The target is a putative TetR family transcriptional regulator from Mycobacteriales.

Target sequence: MEKSTREALLDAGLDLLGRVGFRAWSMRGVEDEAGVPHGSARHYFANQRGLIVEVVRHLLDGDLPRPGETPKQQVSRWLGPESGRTRARYELIIASFHDPDLAVELVRGRDRFVDILVERGMTSSDATELVAALDGVVLDALLREQAPESVDPERIFKKFGAKFP

Starting binder: SKEELEKELAKALVKLSKAYNLELSEEQAYEIVKDQNYSIKNLKKIIKEVKKEYKKVKKKKHITKEEAQKGNLFIWFLVFFGPKED

In silico complex, binder last:
């Protein structure tokens, strides 16, 4: 059992969630998706709840921009090659309405973005609104099945840039 | 000159990125900075912010995964969300 096996299970967990939804998601399903023997996941995760919490954290790490990645490139990645993970994020958001542990993790992920903006001098309200607007652009594009390359967050950045102290 | 400041910012971003254990080549940094088409005034402000952050982070003995992620996001917002116009 290697470090890459644990990450493979987390990747499979995200991919499965985006493909089949939260209701059909299971630890055994994740093992099948990863191509590993049943029972293998318990070497890394105590139970299904432990796995889903780590899957959420793994998703949120993947939401971060890559070094040198522009906002447009990041959105294109979220809507294209990583669209399954983007759908998984929305499945988790819906699930969090009845799961405080998921809600805490999802809020923490958003706060990483908000806190940087506040540290740079934005009000909490403006920073929260910017992050929400960027999320809304992605959600709308996914719902409308827009071509990933046609979506550009630059207008949002310019609009909120005028509010930057 | 504007081109000189763009190159200075690109080099500063590479140093900051390296201090945060992030991969960013000077060529990538320069292309990103040039594409933003910042005014000379904004370039000077951004350079100042990058150097201030570098001074803080270069003193750290170890950079955790969480610290590298925060550093990456700080650089990203700083470059693409720019300082306010006068």
């Amino acid at each position: 059992m290697e470090k890459s096996t644990r990450e493979a299970l987390l990747d499979a967990g995200l991919d499965l969630l985006g493909r089949v939804g939260f209701r059909a998601w299971s630890m055994r399903g994740v093992e099948d998706e990863a191509g590993v023997p049943h029972g293998s996941a318990r070497h890394y995760f105590a139970n299904q709840r432990g796995l889903i919490v780590e899957v959420v954290r793994h998703l949120l790490d993947g939401d971060l921009p890559r070094p040198g990645e522009t906002p447009k490139q990041q959105v294109s990645r979220w809507l294209g090659p990583e669209s399954g993970r983007t759908r998984a994020r929305y499945e988790l958001i819906i699930a969090s309405f009845h799961d405080p542990d998921l809600a805490v993790e999802l809020v923490r992920g958003r706060d990483r973005f908000v806190d940087i903006l506040v540290e740079r001098g934005m009000t909490s309200s403006d920073a929260t609104e910017l992050v929400a607007a960027l999320d809304g652009v992605v959600l709308d594009a996914l719902l409308r099945e827009q071509a990933p390359e046609s979506v550009d967050p630059e207008r949002i950045f310019k609009k909120f840039g005028a509010k930057f102290p | 000159s504007k081109e000189e400041l763009e190159k200075e910012l690109a080099k500063a971003l590479v140093k900051l990125s390296k201090a945060y254990n992030l991969e960013l080549s000077e060529e990538q940094a320069y292309e990103i900075v040039k594409d933003q088409n910042y005014s000379i005034k904004n370039l000077k402000k951004i350079i100042k912010e990058v150097k201030k952050e570098y001074k803080k982070v270069k003193k750290k003995k170890h950079i955790t995964k969480e610290e590298a992620q925060k550093g990456n996001l700080f650089i990203w917002f700083l470059v693409f969300f720019g300082p306010k116009e006068d």

Every structure and every change in binding described here comes from prediction, not measurement.

## Mutant 1

Binder Gln69 hydrogen-bonds to target Asp61, and binder Lys70 forms a salt bridge with target Glu119. What does Q69L/K70L do?

Predicted affinity is far lower, with no reliable binding pose, so the parent sequence (the best design so far) stays. Leucine can make neither polar link, a likely cause.

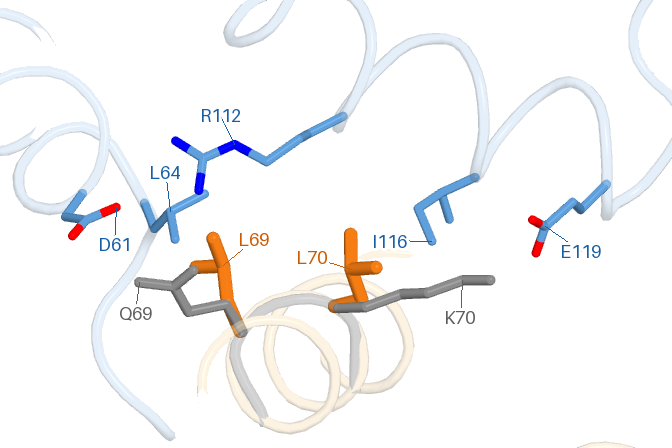
Q69L/K70L is laid onto the parent's pose, with old side chains gray, new ones orange, and target residues including Asp61 and Glu119 blue. Throughout, dashed lines are the polar contacts of just the one model drawn; the text counts only contacts that most of the models share.

## Mutant 2

Binder Leu73 nestles against target Pro65, Phe113 and Ile116, while binder Glu49 pairs with target Arg120. How does E23K/E49A/L73Y/K84P, which also changes two peripheral residues, fare?

The calculation strongly disfavors it and finds no convincing complex. Tyrosine may crowd the leucine's site, and alanine cannot form a salt bridge.

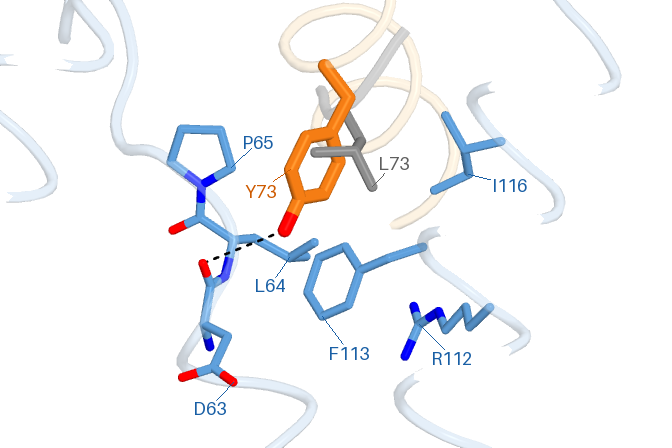
L73Y is shown with target Pro65, Phe113 and Ile116.

## Mutant 3

Binder Phe81 occupies a hydrophobic patch including target Leu117, Leu130, Phe157 and Phe164; binder Lys84 has no stable partner. What follows from F81Y/K84R?

The pair is predicted to weaken binding greatly. Binder Tyr81 hydrogen-bonds to the backbone of target Phe160 but leaves Leu117, Leu130 and Phe164. Satisfying its hydroxyl may pull the ring out of position.

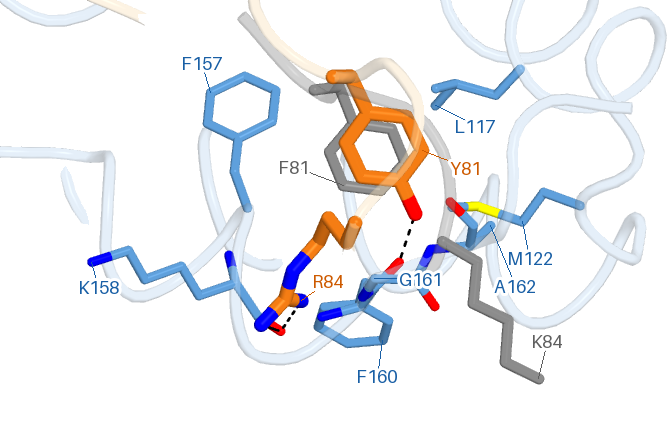
F81Y/K84R appears with target Leu117, Phe157 and Phe160.

## Mutant 4

Binder Phe77 lies against target Phe113, Ile116 and Leu117, while binder Ile32 and Gln69 meet target Gly68 and Asp61. Where does I32L/Q69Y/F77Y/K84V lead?

It leads to much lower predicted affinity and an uncertain pose. The bulkier tyrosines may fit poorly, though four simultaneous swaps obscure the cause.

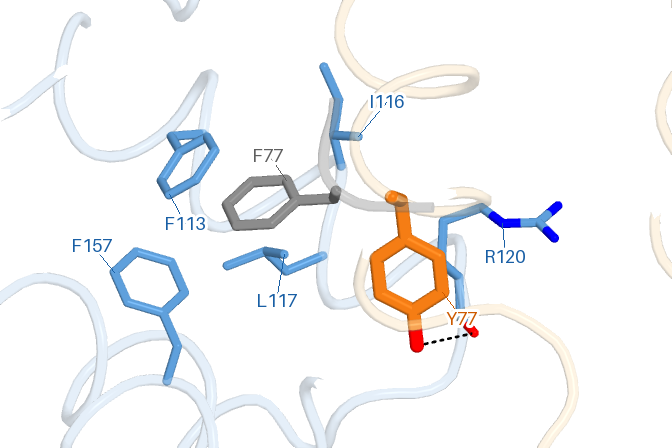
F77Y is drawn beside target Phe113, Ile116 and Leu117.

## Mutant 5

Binder Leu73, Phe80 and Phe81 cover a surface including target Phe113, Pro71 and Phe157, and binder Glu49 pairs with target Arg120. What happens with E49Y/L73A/F80L/F81M?

This mutant is heavily disfavored and cannot be placed reliably. Trimming three hydrophobic side chains together probably leaves gaps.

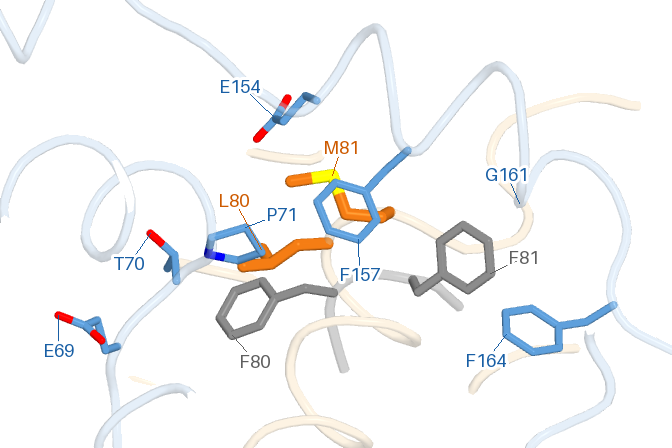
F80L/F81M is shown near target Pro71, Phe157 and Phe164.

## Mutant 6

What about E49D/F81P, which alters the binder's partner for target Arg120 and its ring against target Phe157?

Binding is predicted to weaken sharply, and no dependable pose emerges. Proline has little reach and constrains the loop, while aspartate may be too short for the salt bridge.

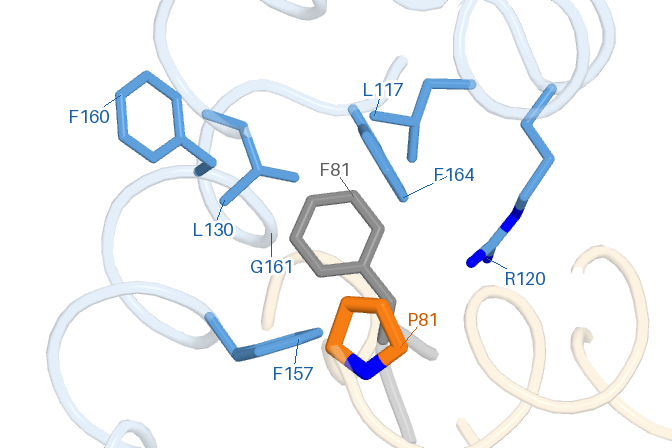
F81P appears among target Leu130, Phe157 and Phe164.

## Mutant 7

Binder loop residues Glu23 and Leu24 only graze target Pro67 and Gly68. Does E23D/L24I matter?

Predicted affinity is lower. Binder Ile24 now rests against both target residues, but binder Phe74 loses target Ile116, suggesting that a gain at the edge costs more central packing.

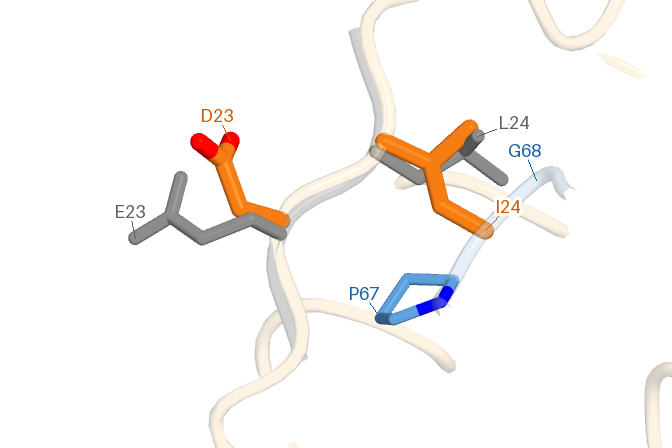
E23D/L24I is drawn with target Pro67 and Gly68.

## Mutant 8

Binder Leu73, Leu78 and Phe80 touch target Phe113, Arg120 and Pro71, respectively. How does L73N/L78D/F80L/K84T compare with the parent sequence?

The calculation disfavors it by a wide margin, leaving the pose unresolved. Replacing two leucines with polar residues plausibly erodes the helix's hydrophobic face.

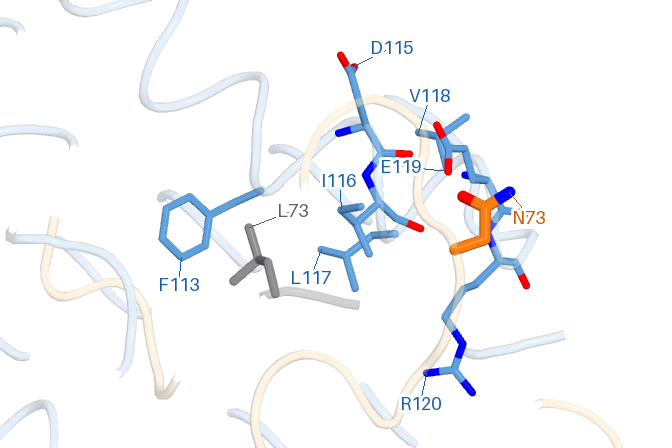
L73N is laid onto the parent's pose, with target Phe113, Ile116 and Arg120.

## Mutant 9

Binder Asn72 hydrogen-bonds to the backbone of target Pro65, and binder Phe81 sits in the patch around target Phe157. What comes of N72M/F81L?

It is predicted to strengthen binding and becomes the parent sequence. Binder Met72 lies along target Pro65, Arg66 and Pro67, while binder Leu81 keeps much of the patch. Broader packing on the target loop may outweigh the lost hydrogen bond, though neither swap is tested alone.

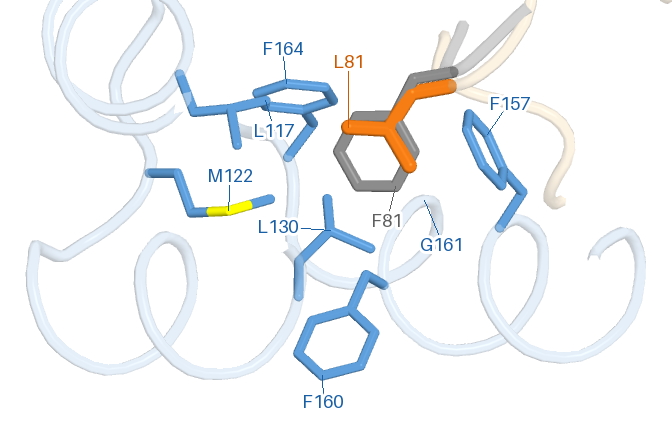
F81L is shown with target Leu130, Phe157 and Phe164.

## Mutant 10

Binder Trp76 touches target Pro71 and bonds to the Glu69 backbone. Binder Lys70 pairs with target Glu119, and target Phe164 meets binder Leu81 and, faintly, Gly82. What does K70R/W76Y/L81I/G82P do?

Predicted affinity is higher, and all four swaps carry forward. Binder Arg70 keeps the salt bridge, and Tyr76 hydrogen-bonds to target Gln74. Target Arg120 leaves binder Glu49 and bonds to the backbones of binder Phe77 and Ile81. These new bonds may account for the gain.

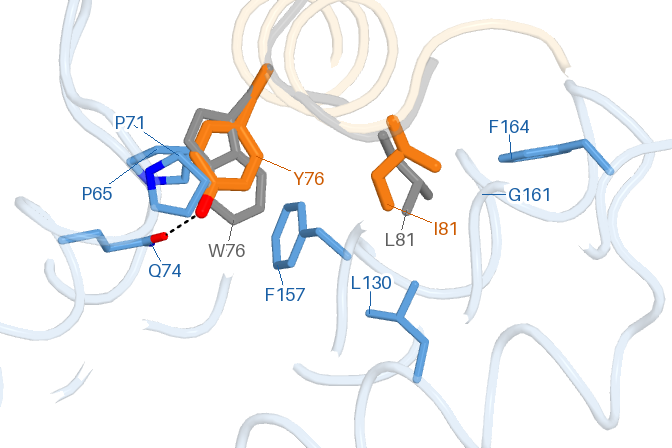
W76Y/L81I appears with target Pro71, Gln74 and Phe157.

## Mutant 11

Binder Leu22 rests on target Pro67, while binder Leu78 just brushes target Arg120. Which way does L22A/L78F go?

It is strongly disfavored. Binder Phe78 now engages target Arg120 and binder Ala22 still reaches target Pro67, but binder Met72 loses target Pro65 and Arg66. Perhaps binder Leu22 helps hold that methionine in place.

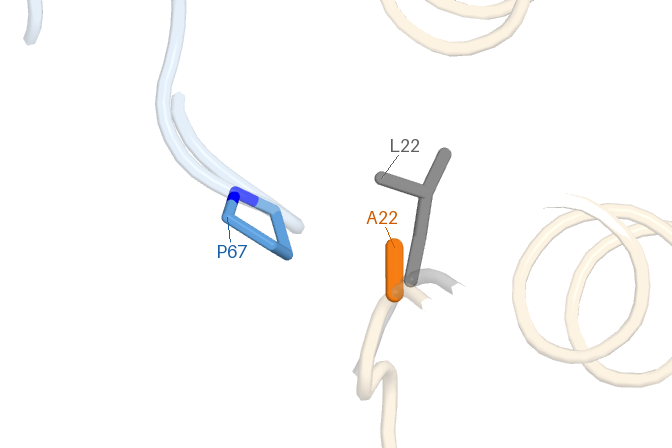
L22A is drawn beside target Pro67.

## Mutant 12

Binder Tyr76 and Phe77 both reach target Phe157, binder Ile32 touches target Gly68, and binder Lys84 skims the target's C-terminal end. How does I32L/Y76I/F77I/K84L fare?

Predicted affinity falls steeply. Binder Ile76 retains only target Pro65, and binder Ile77 also misses target Phe157. Short, branched side chains seem to lack the reach needed here.

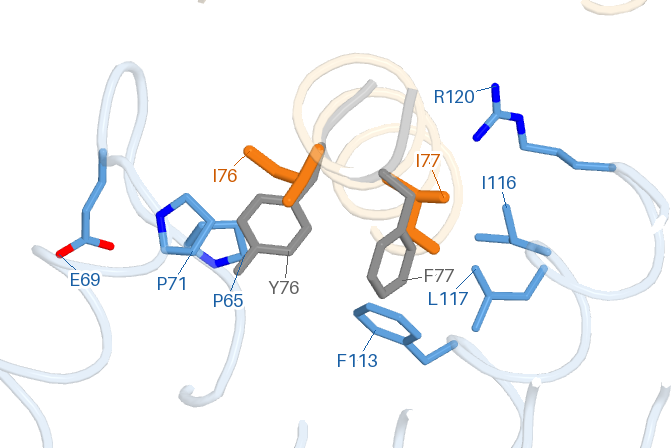
Y76I/F77I is shown with target Pro65, Pro71 and Phe113.

## Mutant 13

Binder Ile81 contacts target Phe157 and Phe164, and binder Pro83 hardly meets target Arg120. What is the effect of I81W/P83G?

The mutant is predicted to weaken binding. Binder Trp81 spreads onto target Leu117, Met122 and Phe160, but binder Phe77 loses its backbone bond to target Arg120. A large ring or a looser loop may disturb the local geometry.

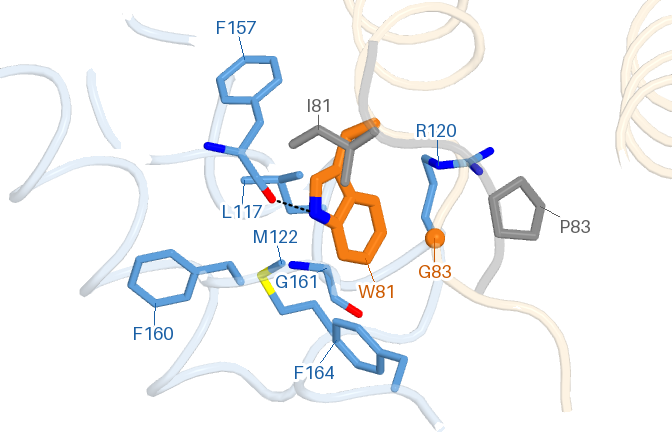
I81W/P83G appears with target Arg120, Met122 and Phe157.

## Mutant 14

And I81E/K84Y, replacing that same isoleucine and the binder lysine that grazes target Ala162?

Predicted affinity is far lower, without a trustworthy pose. Putting a carboxylate against the target's phenylalanines is probably costly.

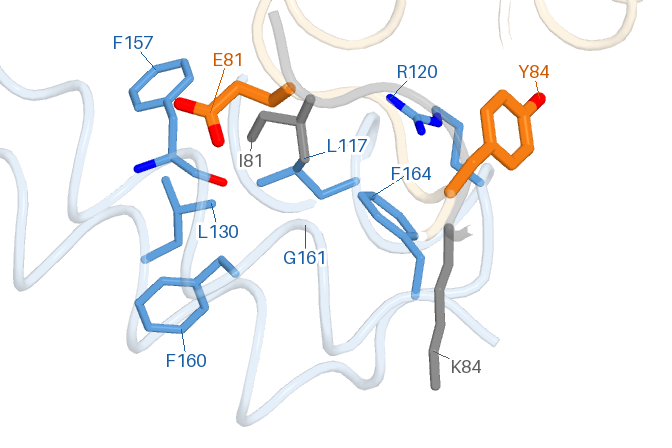
I81E/K84Y is laid onto the parent's pose near target Phe157 and Phe164.

## Mutant 15

Binder Ile32 and Met72 touch the target loop around Pro67, binder Phe74 brushes target Ile116, and binder Tyr76 bonds to target Gln74. What does I32L/M72F/F74Y/Y76I bring?

The calculation strongly disfavors it and settles on no clear complex. It shares I32L/Y76I with mutant 12, so losing the tyrosine is a plausible but unproven cause.

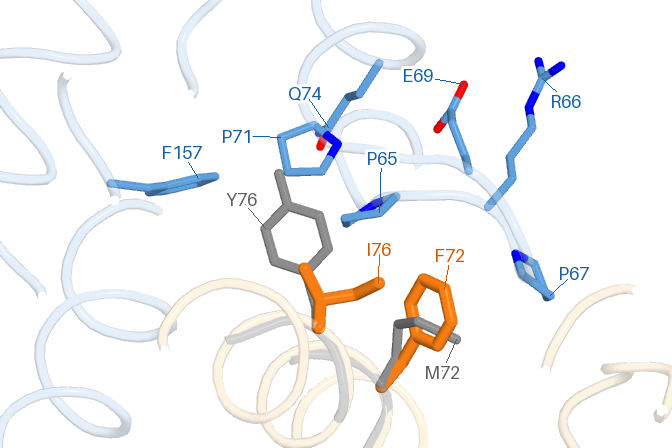
M72F/Y76I is drawn with target Pro65, Pro67 and Gln74.

## Mutant 16

With binder Ile32 against target Gly68 and binder Phe74 near target Ile116, what if they trade side chains in I32F/F74I?

Binding is predicted to weaken. Binder Phe32 adds target Thr70 and binder Ile74 settles on target Ile116, while binder Phe77 loses target Phe157. The contacts, mostly gains, do not clearly explain the result.

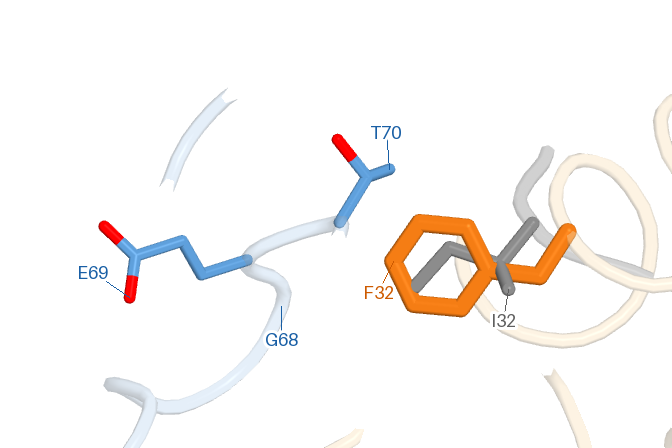
I32F is shown beside target Gly68, Glu69 and Thr70.

## Mutant 17

Binder Phe77 presses against target Phe113, Ile116, Leu117 and Phe157; binder Asn42 makes no lasting contact. How does N42Q/F77Q turn out?

It is favored by the calculation, and both swaps enter the parent sequence. Binder Gln77 keeps most of that packing and hydrogen-bonds to the backbones of target Phe113 and Leu117, which may offset the cost of burying an amide. Binder Gln42 still has no steady partner, making F77Q the likelier contributor, though it is not isolated.

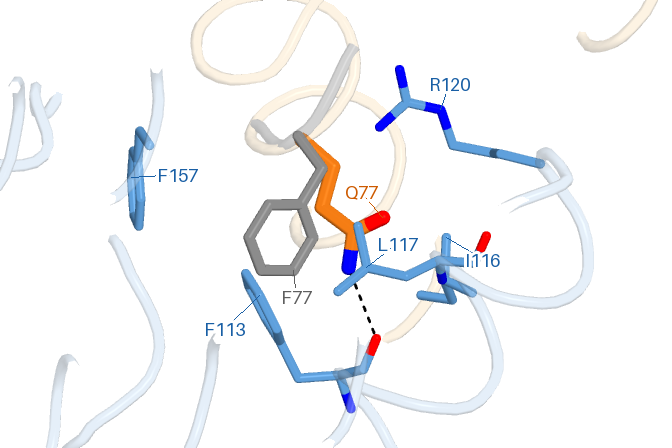
F77Q appears with target Phe113, Leu117 and Arg120.

## Mutant 18

Binder Gln69 now bonds to target Asp61 and Arg112, while binder Met72, Ile81 and Lys84 touch target Arg66, Phe113 and Ala162, respectively. What happens with Q69L/M72Q/I81T/K84R?

Predicted affinity is much lower, so the parent sequence stands. Binder Gln72 bonds to the backbone of target Pro65, but binder Leu69 makes no hydrogen bonds and Thr81 loses target Phe113. The losses probably add up.

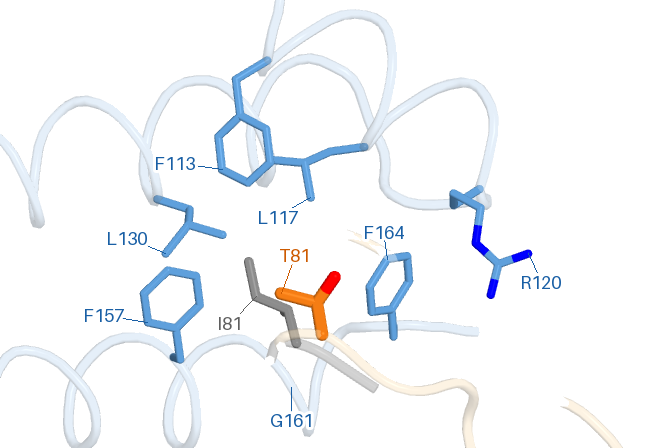
I81T is drawn with target Phe113, Phe157 and Phe164.

## The resulting binder

Mutant 17 is the best overall, with far higher predicted affinity than the start. It carries N42Q/K70R/N72M/W76Y/F77Q/F81I/G82P.

Final binder: SKEELEKELAKALVKLSKAYNLELSEEQAYEIVKDQNYSIKQLKKIIKEVKKEYKKVKKKKHITKEEAQRGMLFIYQLVFIPPKED

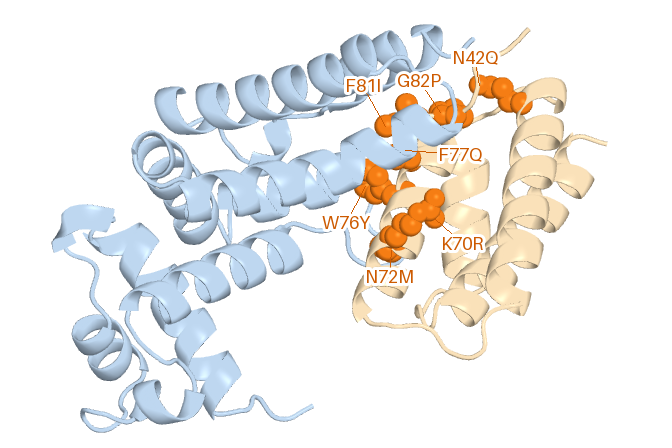
The final complex shows the target in pale blue and the binder in pale orange, with side chains changed from the start as orange spheres.

The predictions favor an interface carried by the binder's fourth helix and the following loop. Its hydrophobic contacts come from methionine at 72 along target Pro65 to Pro67, leucine at 73 against target Phe113 and Ile116, and phenylalanine at 80 against target Pro71 and Phe157. Leucine or isoleucine suits binder position 81.

Polar groups are favored where they find partners: binder Gln69 with target Asp61 and Arg112, binder Arg70 with target Glu119, binder Tyr76 with target Gln74, and binder Gln77 with the target backbone. The binder backbone at 77 and 81 also engages target Arg120.

Because swaps always come in groups, the warnings are inferences. The predictions argue against leucine at binder position 69, replacing Leu73, isoleucine at 76 or 77, and polar, charged, oversized or proline residues at 81. Extra contacts at the rim do not appear to repay disturbing the central ones.